# A nanobody interface on a UvrD-like helicase domain

The surface covered by the nanobody comprised one side of a helix, several strands and the adjoining loops of the target, a UvrD-like helicase C-terminal domain-containing protein from Bacillales. All structures and binding outcomes described here were computed, and none was measured.

Target sequence: MLNRLGIICKTETQADQLYDELKQSVTLTKLSKSSETFDVGITITTVQLAKGLEFDEVIIPYANAQVYKSEFDKSLLYIATTRAMHRLTILHEKANLSPLITDRSEEEHP

Starting nanobody: QVQLVESGGGLVQAGGSLRLSCAASGSISSFLLIGWYRQAPGKQRELVAAILGGSNINYADSVKGRFTLSRDNAKNTVYLQMNSLKPEDTAVYYCNVRSQGSYWGQGTQVTVSS

In silico complex, binder last:
């Protein structure tokens, strides 16, 4: 059943860094704008490139307050979270989860 | 930010079994990667087994079929069941988590006698 895992980063720099760190441990593909299809397996990409795609499971790394903080970032999170058909995992530093994920309203940052 | 407590190492005869535990502060289902590395004297640290995301588990070729990685989310603990141990498995085993950074346990010694 679960056969497409998407790791969806906010920025290309985050995706590149994470891809480099993970490629020695797991087999994964970094999605590019020139990709016409994407296969079963683990895909790392950005929110923009993931728009319109569907994954069985989505992981959103770096969901810290300092990464996702603006009103525009709310729309990015909506896009990223709605790519998941079956499972969503949101990763953040302890006590540093972006308030945009928990409240979805105006909020203070520490 | 992540505290890791390893246990379960020791001395065992070749062909024997050990079960390593790594208890983490916080939910283990919230890490990008959690698993085990090992380092034998004079060698580089190498991946043994790791869980990526919800259900993706990767094993080093040298341990496939002998080692099993599992987790208990209620106890925030990941386990490495090591069966059919060989002298070549002798190493310090380190628990590792990756979230926004990488955190390592202190290591637990596994010694397999022939």
């Amino acid at each position: 059943m679960l056969n497409r895992l998407g790791i969806i980063c906010k920025t290309e720099t985050q995706a590149d860094q994470l891809y480099d760190e993970l490629k020695q441990s797991v087999t994964l593909t970094k999605l590019s704008k020139s990709s016409e299809t994407f296969d079963v397996g683990i895909t790392i990409t950005t929110v923009q490139l993931a728009k319109g795609l569907e994954f069985d499971e989505v992981i959103i790394p770096y969901a810290n307050a300092q990464v996702y903080k603006s009103e525009f970032d709310k729309s990015l999170l909506y896009i990223a979270t709605t790519r998941a058909m079956h499972r969503l995992t949101i990763l953040h530093e302890k006590a540093n989860l972006s308030p945009l994920i928990t409240d979805r309203s105006e909020e203070e940052h520490p | 930010q992540v505290q890791l407590v390893e246990s379960g190492g020791g001395l065992v005869q070749a062909g024997g079994s050990l079960r390593l535990s790594c208890a983490a502060s916080g939910s283990i289902s919230s890490f990008l990667l959690i698993g085990w590395y090992r380092q034998a004297p004079g060698k580089q640290r190498e991946l043994v087994a790791a869980i990526l995301g919800g259900s993706n588990i990767n094993y080093a070729d040298s341990v496939k079929g002998r080692f099993t990685l599992s987790r208990d989310n209620a106890k925030n603990t990941v386990y490495l069941q090591m069966n059919s141990l060989k002298p070549e498995d002798t190493a310090v085993y380190y628990c590792n988590v990756r979230s926004q950074g990488s955190y390592w346990g202190q290591g637990t010694q596994v010694t397999v006698s022939s």

Residues are numbered sequentially along each chain, not by an antibody scheme. In the starting model, the binder's CDR1 lay against target Leu18, Leu22, Ile59 and Leu91, CDR2 reached Val26, Ile42 and Glu57, and CDR3 met Glu21, Tyr62 and Glu93. Each mutant was built on and compared with the reference, meaning the best design so far, initially the starting nanobody.

## The patch between helix and strands

L32S replaced a CDR1 leucine that packed against target Leu18, Leu22, Ile59 and Leu91. It was predicted to be strongly deleterious and was discarded. No reliable binding pose emerged, probably because a small, polar serine could not fill this hydrophobic patch.

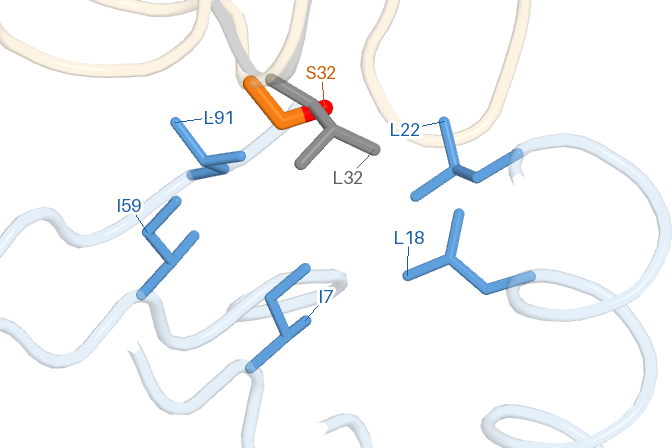
L32S overlaid on the reference pose near target Leu18, Leu22, Ile59 and Leu91, with the old side chain gray, the new one orange and target residues blue. Each close-up shows one of several predicted models, with close polar atoms joined by dashes; the description keeps to bonds found in a majority of the models.

F31I and L52D were combined, altering a binder phenylalanine that grazed target Leu91 and a CDR2 leucine that rested on target Leu22, Val26 and Ile42. The predicted effect was strongly negative, and the reference stood. This mutant could not be placed with confidence either. Burying a carboxylate among hydrophobic residues was the likelier cause, although the mutations were not separated.

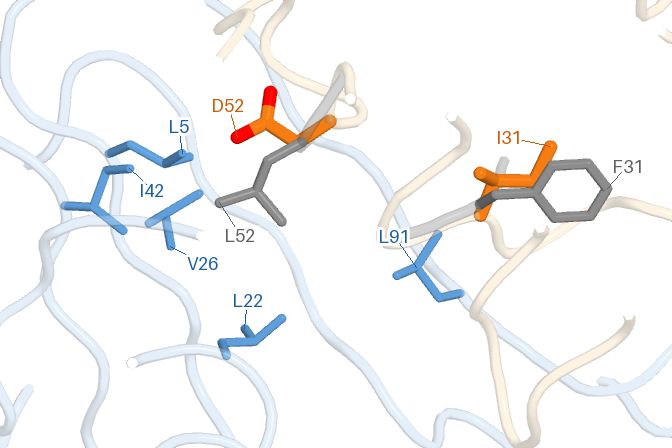
L52D and F31I overlaid on the reference pose, with target Leu22, Val26, Ile42 and Leu91.

## The rim of the interface

S55R and Q100M changed a CDR2 serine in marginal contact with target Glu57 and a CDR3 glutamine lying against target Tyr62 and Glu93. The pair was predicted to be neutral and was not kept. Met100 packed on target Tyr62, Leu91 and His92, while Arg55 sat near the like charge of target Arg87. Added packing and repulsion may have cancelled, or both may have mattered little.

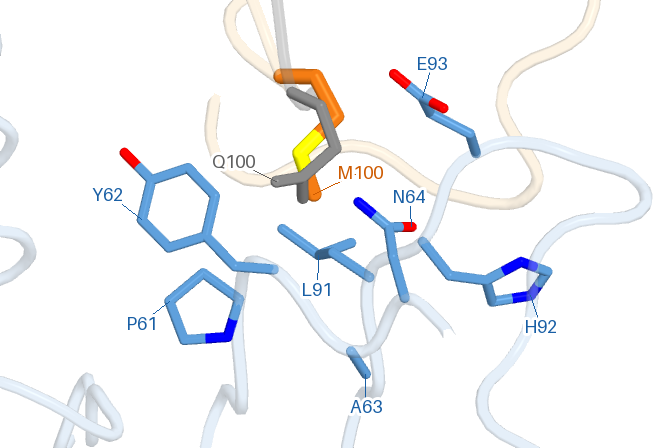
Q100M beside target Tyr62, Leu91, His92 and Glu93.

Q100A trimmed away the side chain that touched target Tyr62 and Glu93. The prediction was again neutral, leaving the reference in place. Ala100 had no persistent target contact, which suggested that the glutamine had contributed little.

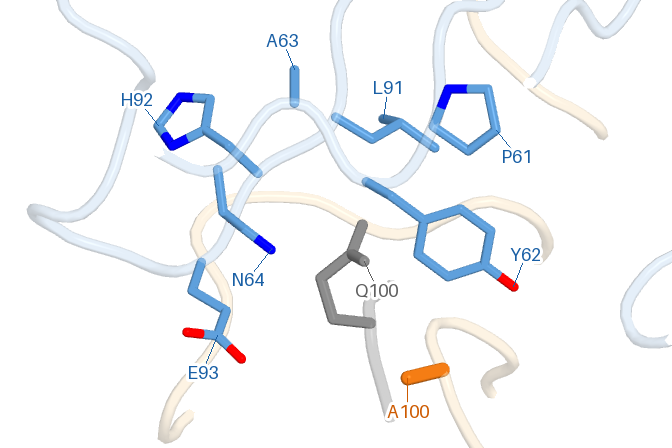
Q100A near target Tyr62 and Glu93.

F31Y added a hydroxyl to the binder ring that brushed target Leu91, while Q100L replaced the glutamine beside target Tyr62 and Glu93. The predicted effect was negligible, and neither was retained. Tyr31 remained peripheral, Leu100 met target Tyr62, His92 and Glu93, and binder Ser55 gained a hydrogen bond to target Asn3. Extra hydrophobicity at this rim apparently offered little.

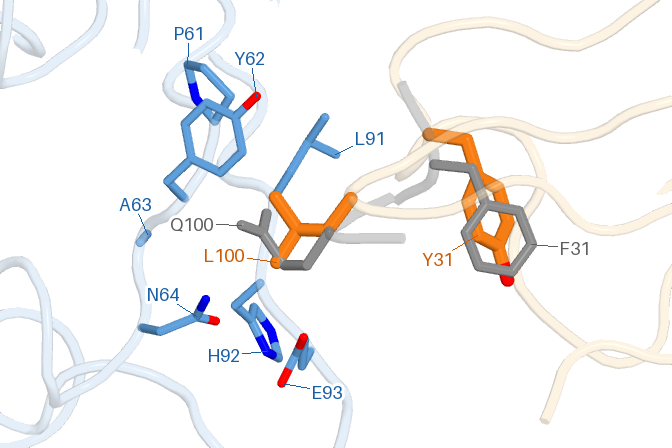
Q100L and F31Y, with target Tyr62, Leu91, His92 and Glu93.

## CDR2 and the target strands

S55D and N56S altered two CDR2 residues that only skimmed target Glu57 and Ile42, respectively. Together they were predicted to be neutral, so the reference was unchanged. Asp55 formed a salt bridge with target Arg87, and Ser56 lay loosely against target Leu5 and Glu57. The ion pair may have gained little over the hydration it displaced.

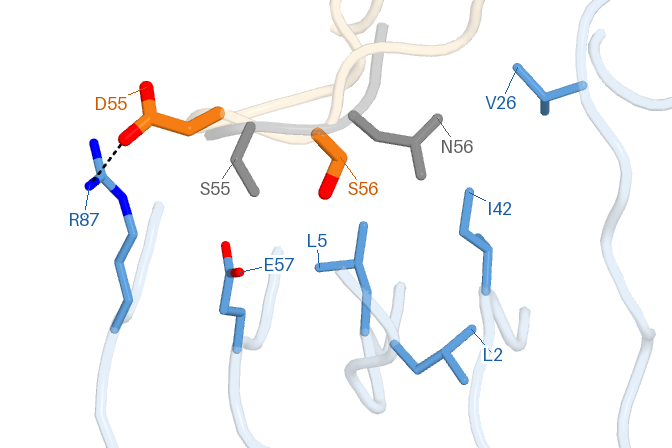
S55D and N56S near target Leu5, Ile42, Glu57 and Arg87.

G54A added a methyl group to a CDR2 glycine whose backbone hydrogen-bonded to target Glu57. This mutation was predicted to be beneficial, and the mutant became the reference. Ala54 kept the same bond, so the contacts did not explain the gain. Alanine, being less flexible than glycine, may have steadied the loop.

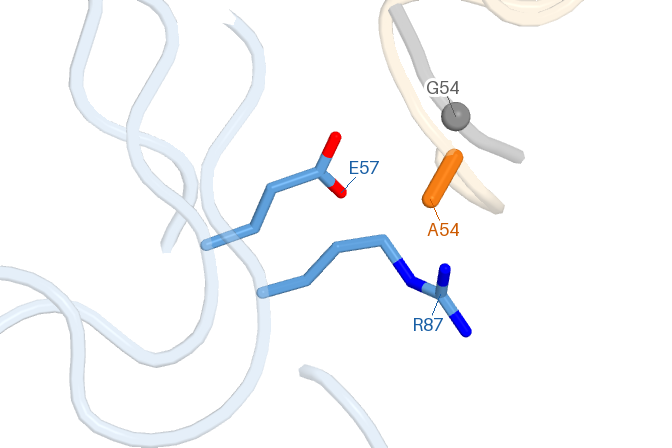
G54A beside target Glu57 and Arg87.

S30N and N56F replaced a CDR1 serine at the edge of target Leu91 and the CDR2 asparagine that now packed on target Ile42. The predicted effect was positive, and both were carried forward. Phe56 spread across target Asn3, Leu5, Gly41 and Ile42, and its backbone bonded to target Glu57, which also gained hydrogen bonds to binder Ser55. Asn30 remained marginal. The broad aromatic contact was a plausible source of the gain, though it was not tested alone.

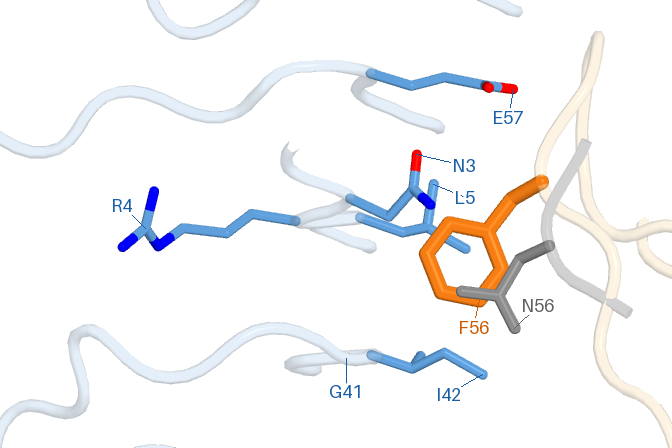
N56F against target Asn3, Leu5, Gly41, Ile42 and Glu57.

## The strands and their flanking loops

F31N and Q100E substituted the binder phenylalanine grazing target Leu91 and the glutamine resting on target Glu93. Predicted to be beneficial, the pair entered the reference. Asn31 lightly touched target Ile59, Thr89 and Leu91, and Glu100 packed on target His92 and Glu93. Binder Leu32 exchanged target Leu91 for Ile7, and Leu47 regained target Ser25, while Leu52 lost target Leu5 and Ser55 lost its backbone bond to target Glu57. These mixed shifts gave no clear explanation.

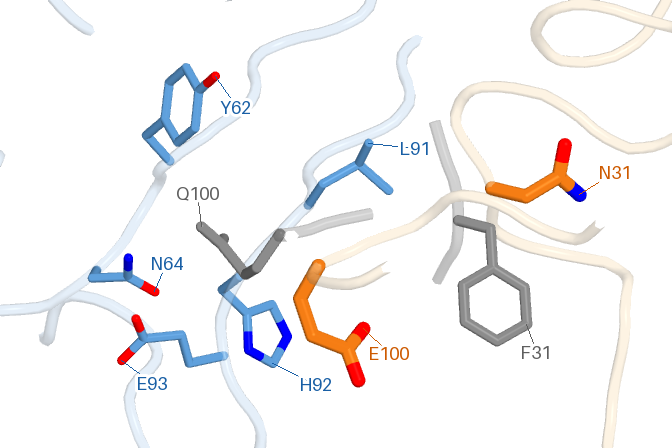
Q100E and F31N, with target Leu91, His92 and Glu93.

F56R exchanged the binder ring covering target Asn3, Arg4, Leu5 and Ile42, and E100Q restored glutamine beside target His92 and Glu93. The predicted effect was negative, and the mutant was set aside. Arg56 hydrogen-bonded to the backbone of target Asn3 and packed on Gly41 and Ile42, but no longer on Arg4 or Leu5. Gln100 kept the same partners. Lost aromatic packing was a likely cost, although the reversion could also have contributed.

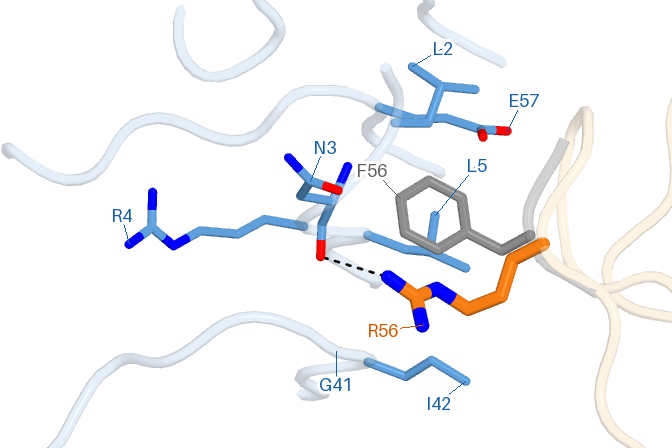
F56R near target Asn3, Arg4, Leu5, Gly41 and Ile42.

L32V shortened the binder side chain contacting target Ile7, Leu18, Leu22 and Ile59, while F56L removed the ring from target Asn3, Arg4, Leu5 and Ile42. This combination was predicted to be strongly deleterious and was dropped. No dependable pose was obtained. Both replacements were hydrophobic, suggesting that size and shape also mattered at one or both sites.

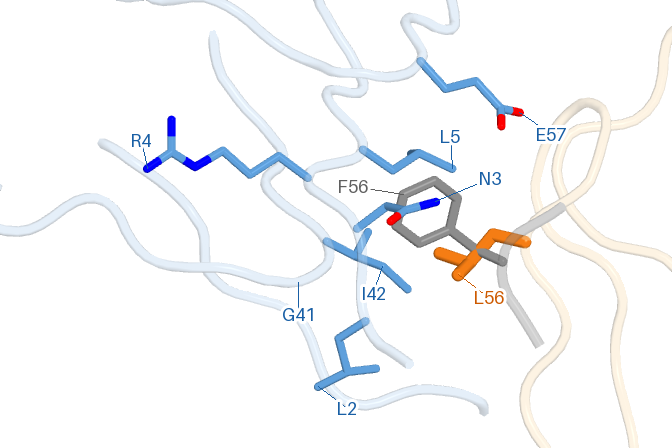
F56L beside target Asn3, Arg4, Leu5 and Ile42.

## From the helix end to the sheet

L33M and N58V changed a CDR1 leucine in slight contact with target Leu22 and Val26, and a CDR2 asparagine packed on target Val26. Their joint predicted effect was positive, making this mutant the reference. Met33 only brushed target Ser25 and Val26, and Val58 only Val26 and Ile42. Elsewhere, binder Leu32 traded target Ile7 for Leu91, Leu52 traded target Val26 for Leu5, Ala54 gained a backbone hydrogen bond to target Thr89, and Arg98 lost its salt bridge to target Glu21. The benefit may therefore have come indirectly, through a reseating of the loops.

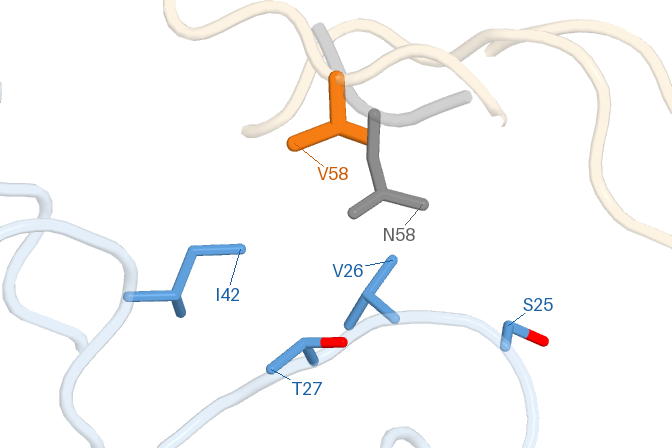
N58V near target Ser25, Val26 and Ile42.

L32W enlarged the binder residue on target Leu22, Ile59 and Leu91. It was paired with F56R, at the ring spanning target Asn3, Arg4, Leu5, Gly41 and Ile42. The predicted effect was strongly negative, and neither was adopted. Trp32 contacted target Leu18, Ile59, Pro61 and Leu91, whereas Arg56 retained only Leu5 and lost the backbone bond to target Glu57. Binder Asn30 and Tyr37 lost their hydrogen bonds to target Ile90 and Ser25, respectively, despite new contacts near the helix end. The bulky indole may have displaced the binder, compounding the loss of Phe56.

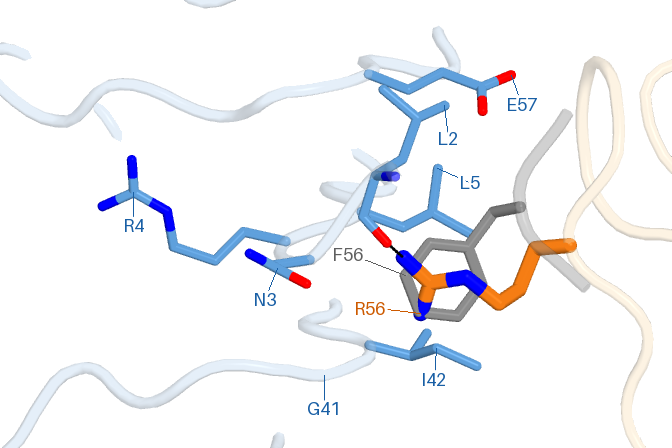
F56R with target Asn3, Leu5, Ile42 and Glu57.

V58N reverted the binder valine that skimmed target Val26 and Ile42, and S99R altered a CDR3 serine with no lasting target contact. The mutant was predicted to be neutral and was not taken forward. Asn58 packed on target Val26 again, while Arg99 found no steady partner. This hinted that the earlier gain owed more to Met33 than to Val58.

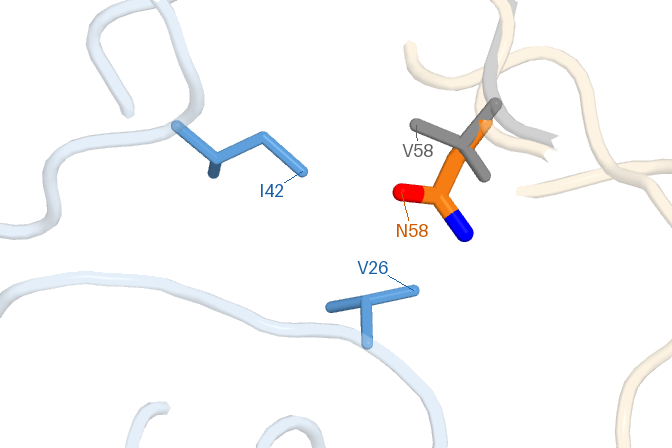
V58N beside target Val26 and Ile42.

L52F enlarged the binder leucine on target Leu5 and Ile42, while S55A removed the hydroxyl from a serine bonded to target Glu57 through both side chain and backbone. The pair was predicted to be deleterious, and the reference was retained. Phe52 additionally reached target Leu22 and Val26, and binder Arg98 recovered its salt bridge to target Glu21, but Ala55 kept only the backbone bond. The missing hydroxyl, or crowding by the ring, may have outweighed the added contacts.

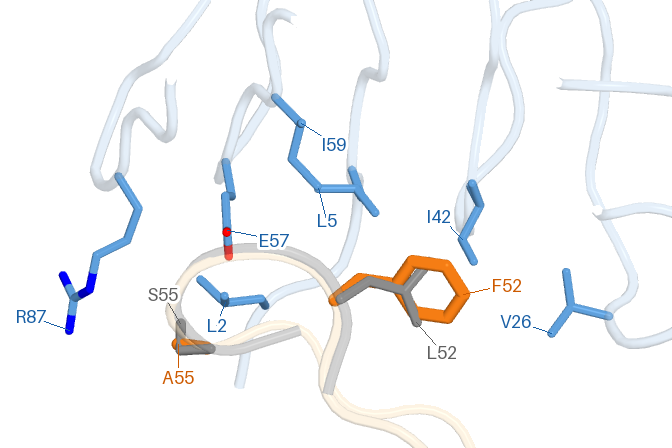
L52F and S55A among target Leu5, Leu22, Val26, Ile42 and Glu57.

S99R was then made alone, at the CDR3 serine that lacked a stable target contact. Its predicted effect was neutral, and it was not kept. The arginine likewise stayed clear of the target, consistent with a position outside the interface.

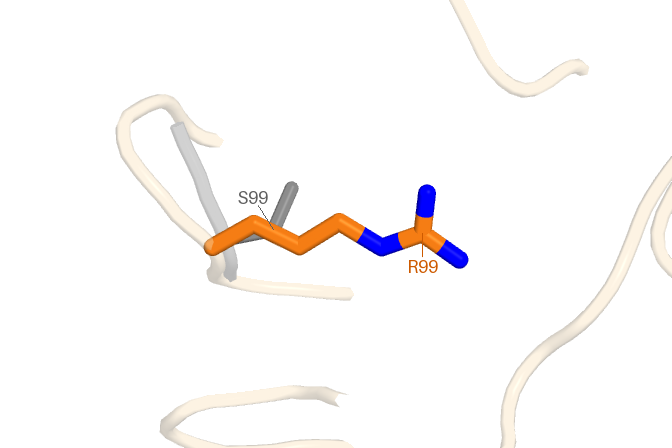
S99R, with no target residue close enough to be drawn.

S55Y replaced the binder serine bonded to target Glu57, and F56V the ring lying across target Asn3, Arg4, Leu5, Gly41 and Ile42. The predicted effect was negative, so the reference stood. Tyr55 packed on target Arg87 but kept only its backbone bond to Glu57, and Val56 touched just Leu5 and Ile42. Binder Ala54 lost its bond to target Thr89, although the salt bridge from Arg98 to target Glu21 returned. A weaker hold of CDR2 on the strands was the likely cause.

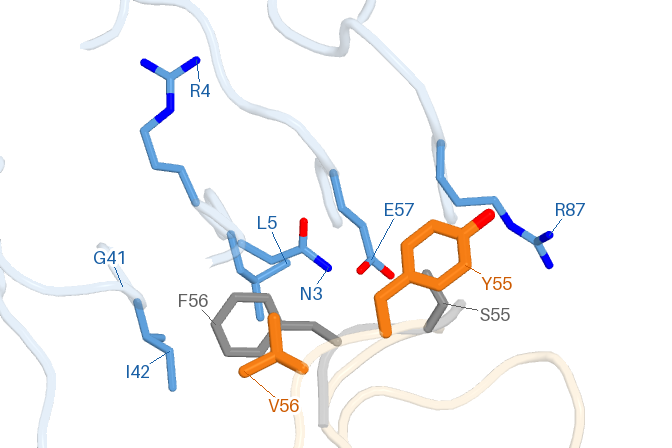
F56V and S55Y near target Leu5, Ile42, Glu57 and Arg87.

## The interface as a whole

The best design carried S30N, F31N, L33M, G54A, N56F, N58V and Q100E. Its predicted binding was far better than that of the starting nanobody, and its interface was modelled with confidence.

Final nanobody: QVQLVESGGGLVQAGGSLRLSCAASGSISNNLMIGWYRQAPGKQRELVAAILGASFIVYADSVKGRFTLSRDNAKNTVYLQMNSLKPEDTAVYYCNVRSEGSYWGQGTQVTVSS

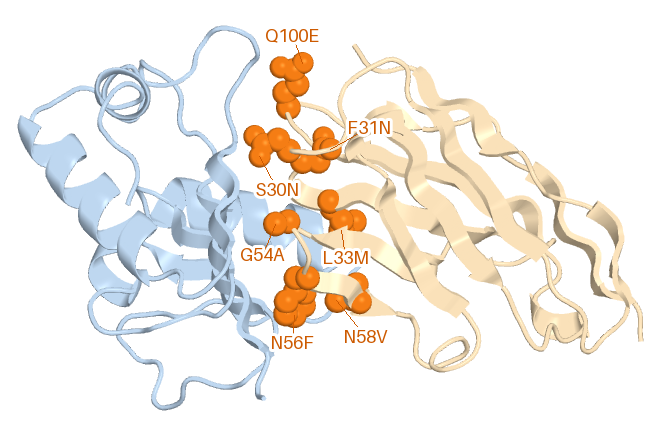
The final complex, with the target pale blue, the binder pale orange and side chains that differ from the start as orange spheres.

The predictions favored three hydrophobic anchors on the binder: Leu32 on target Leu22, Ile59 and Leu91; Leu52 on target Leu5 and Ile42; and Phe56 across target Asn3, Arg4, Leu5, Gly41 and Ile42. Between the two CDR2 anchors, they favored a small Ala54 against target Arg87 and Thr89, and Ser55 hydrogen-bonded to target Glu57. Around this core, binder Asn30, Arg98 and Glu100 bonded to the target backbone at Ile90, Glu21 and Lys94, respectively, while framework Tyr37 and Leu47 met target Ser25. Binder positions 58, 99 and 100 appeared tolerant.

The predictions disfavored serine at binder position 32 and, in paired mutants, valine or tryptophan there, aspartate or phenylalanine at 52, and arginine, leucine or valine in place of Phe56. Overall, they favored well-fitted hydrophobic side chains and hydrogen bonds along the target strands over added bulk or salt bridges.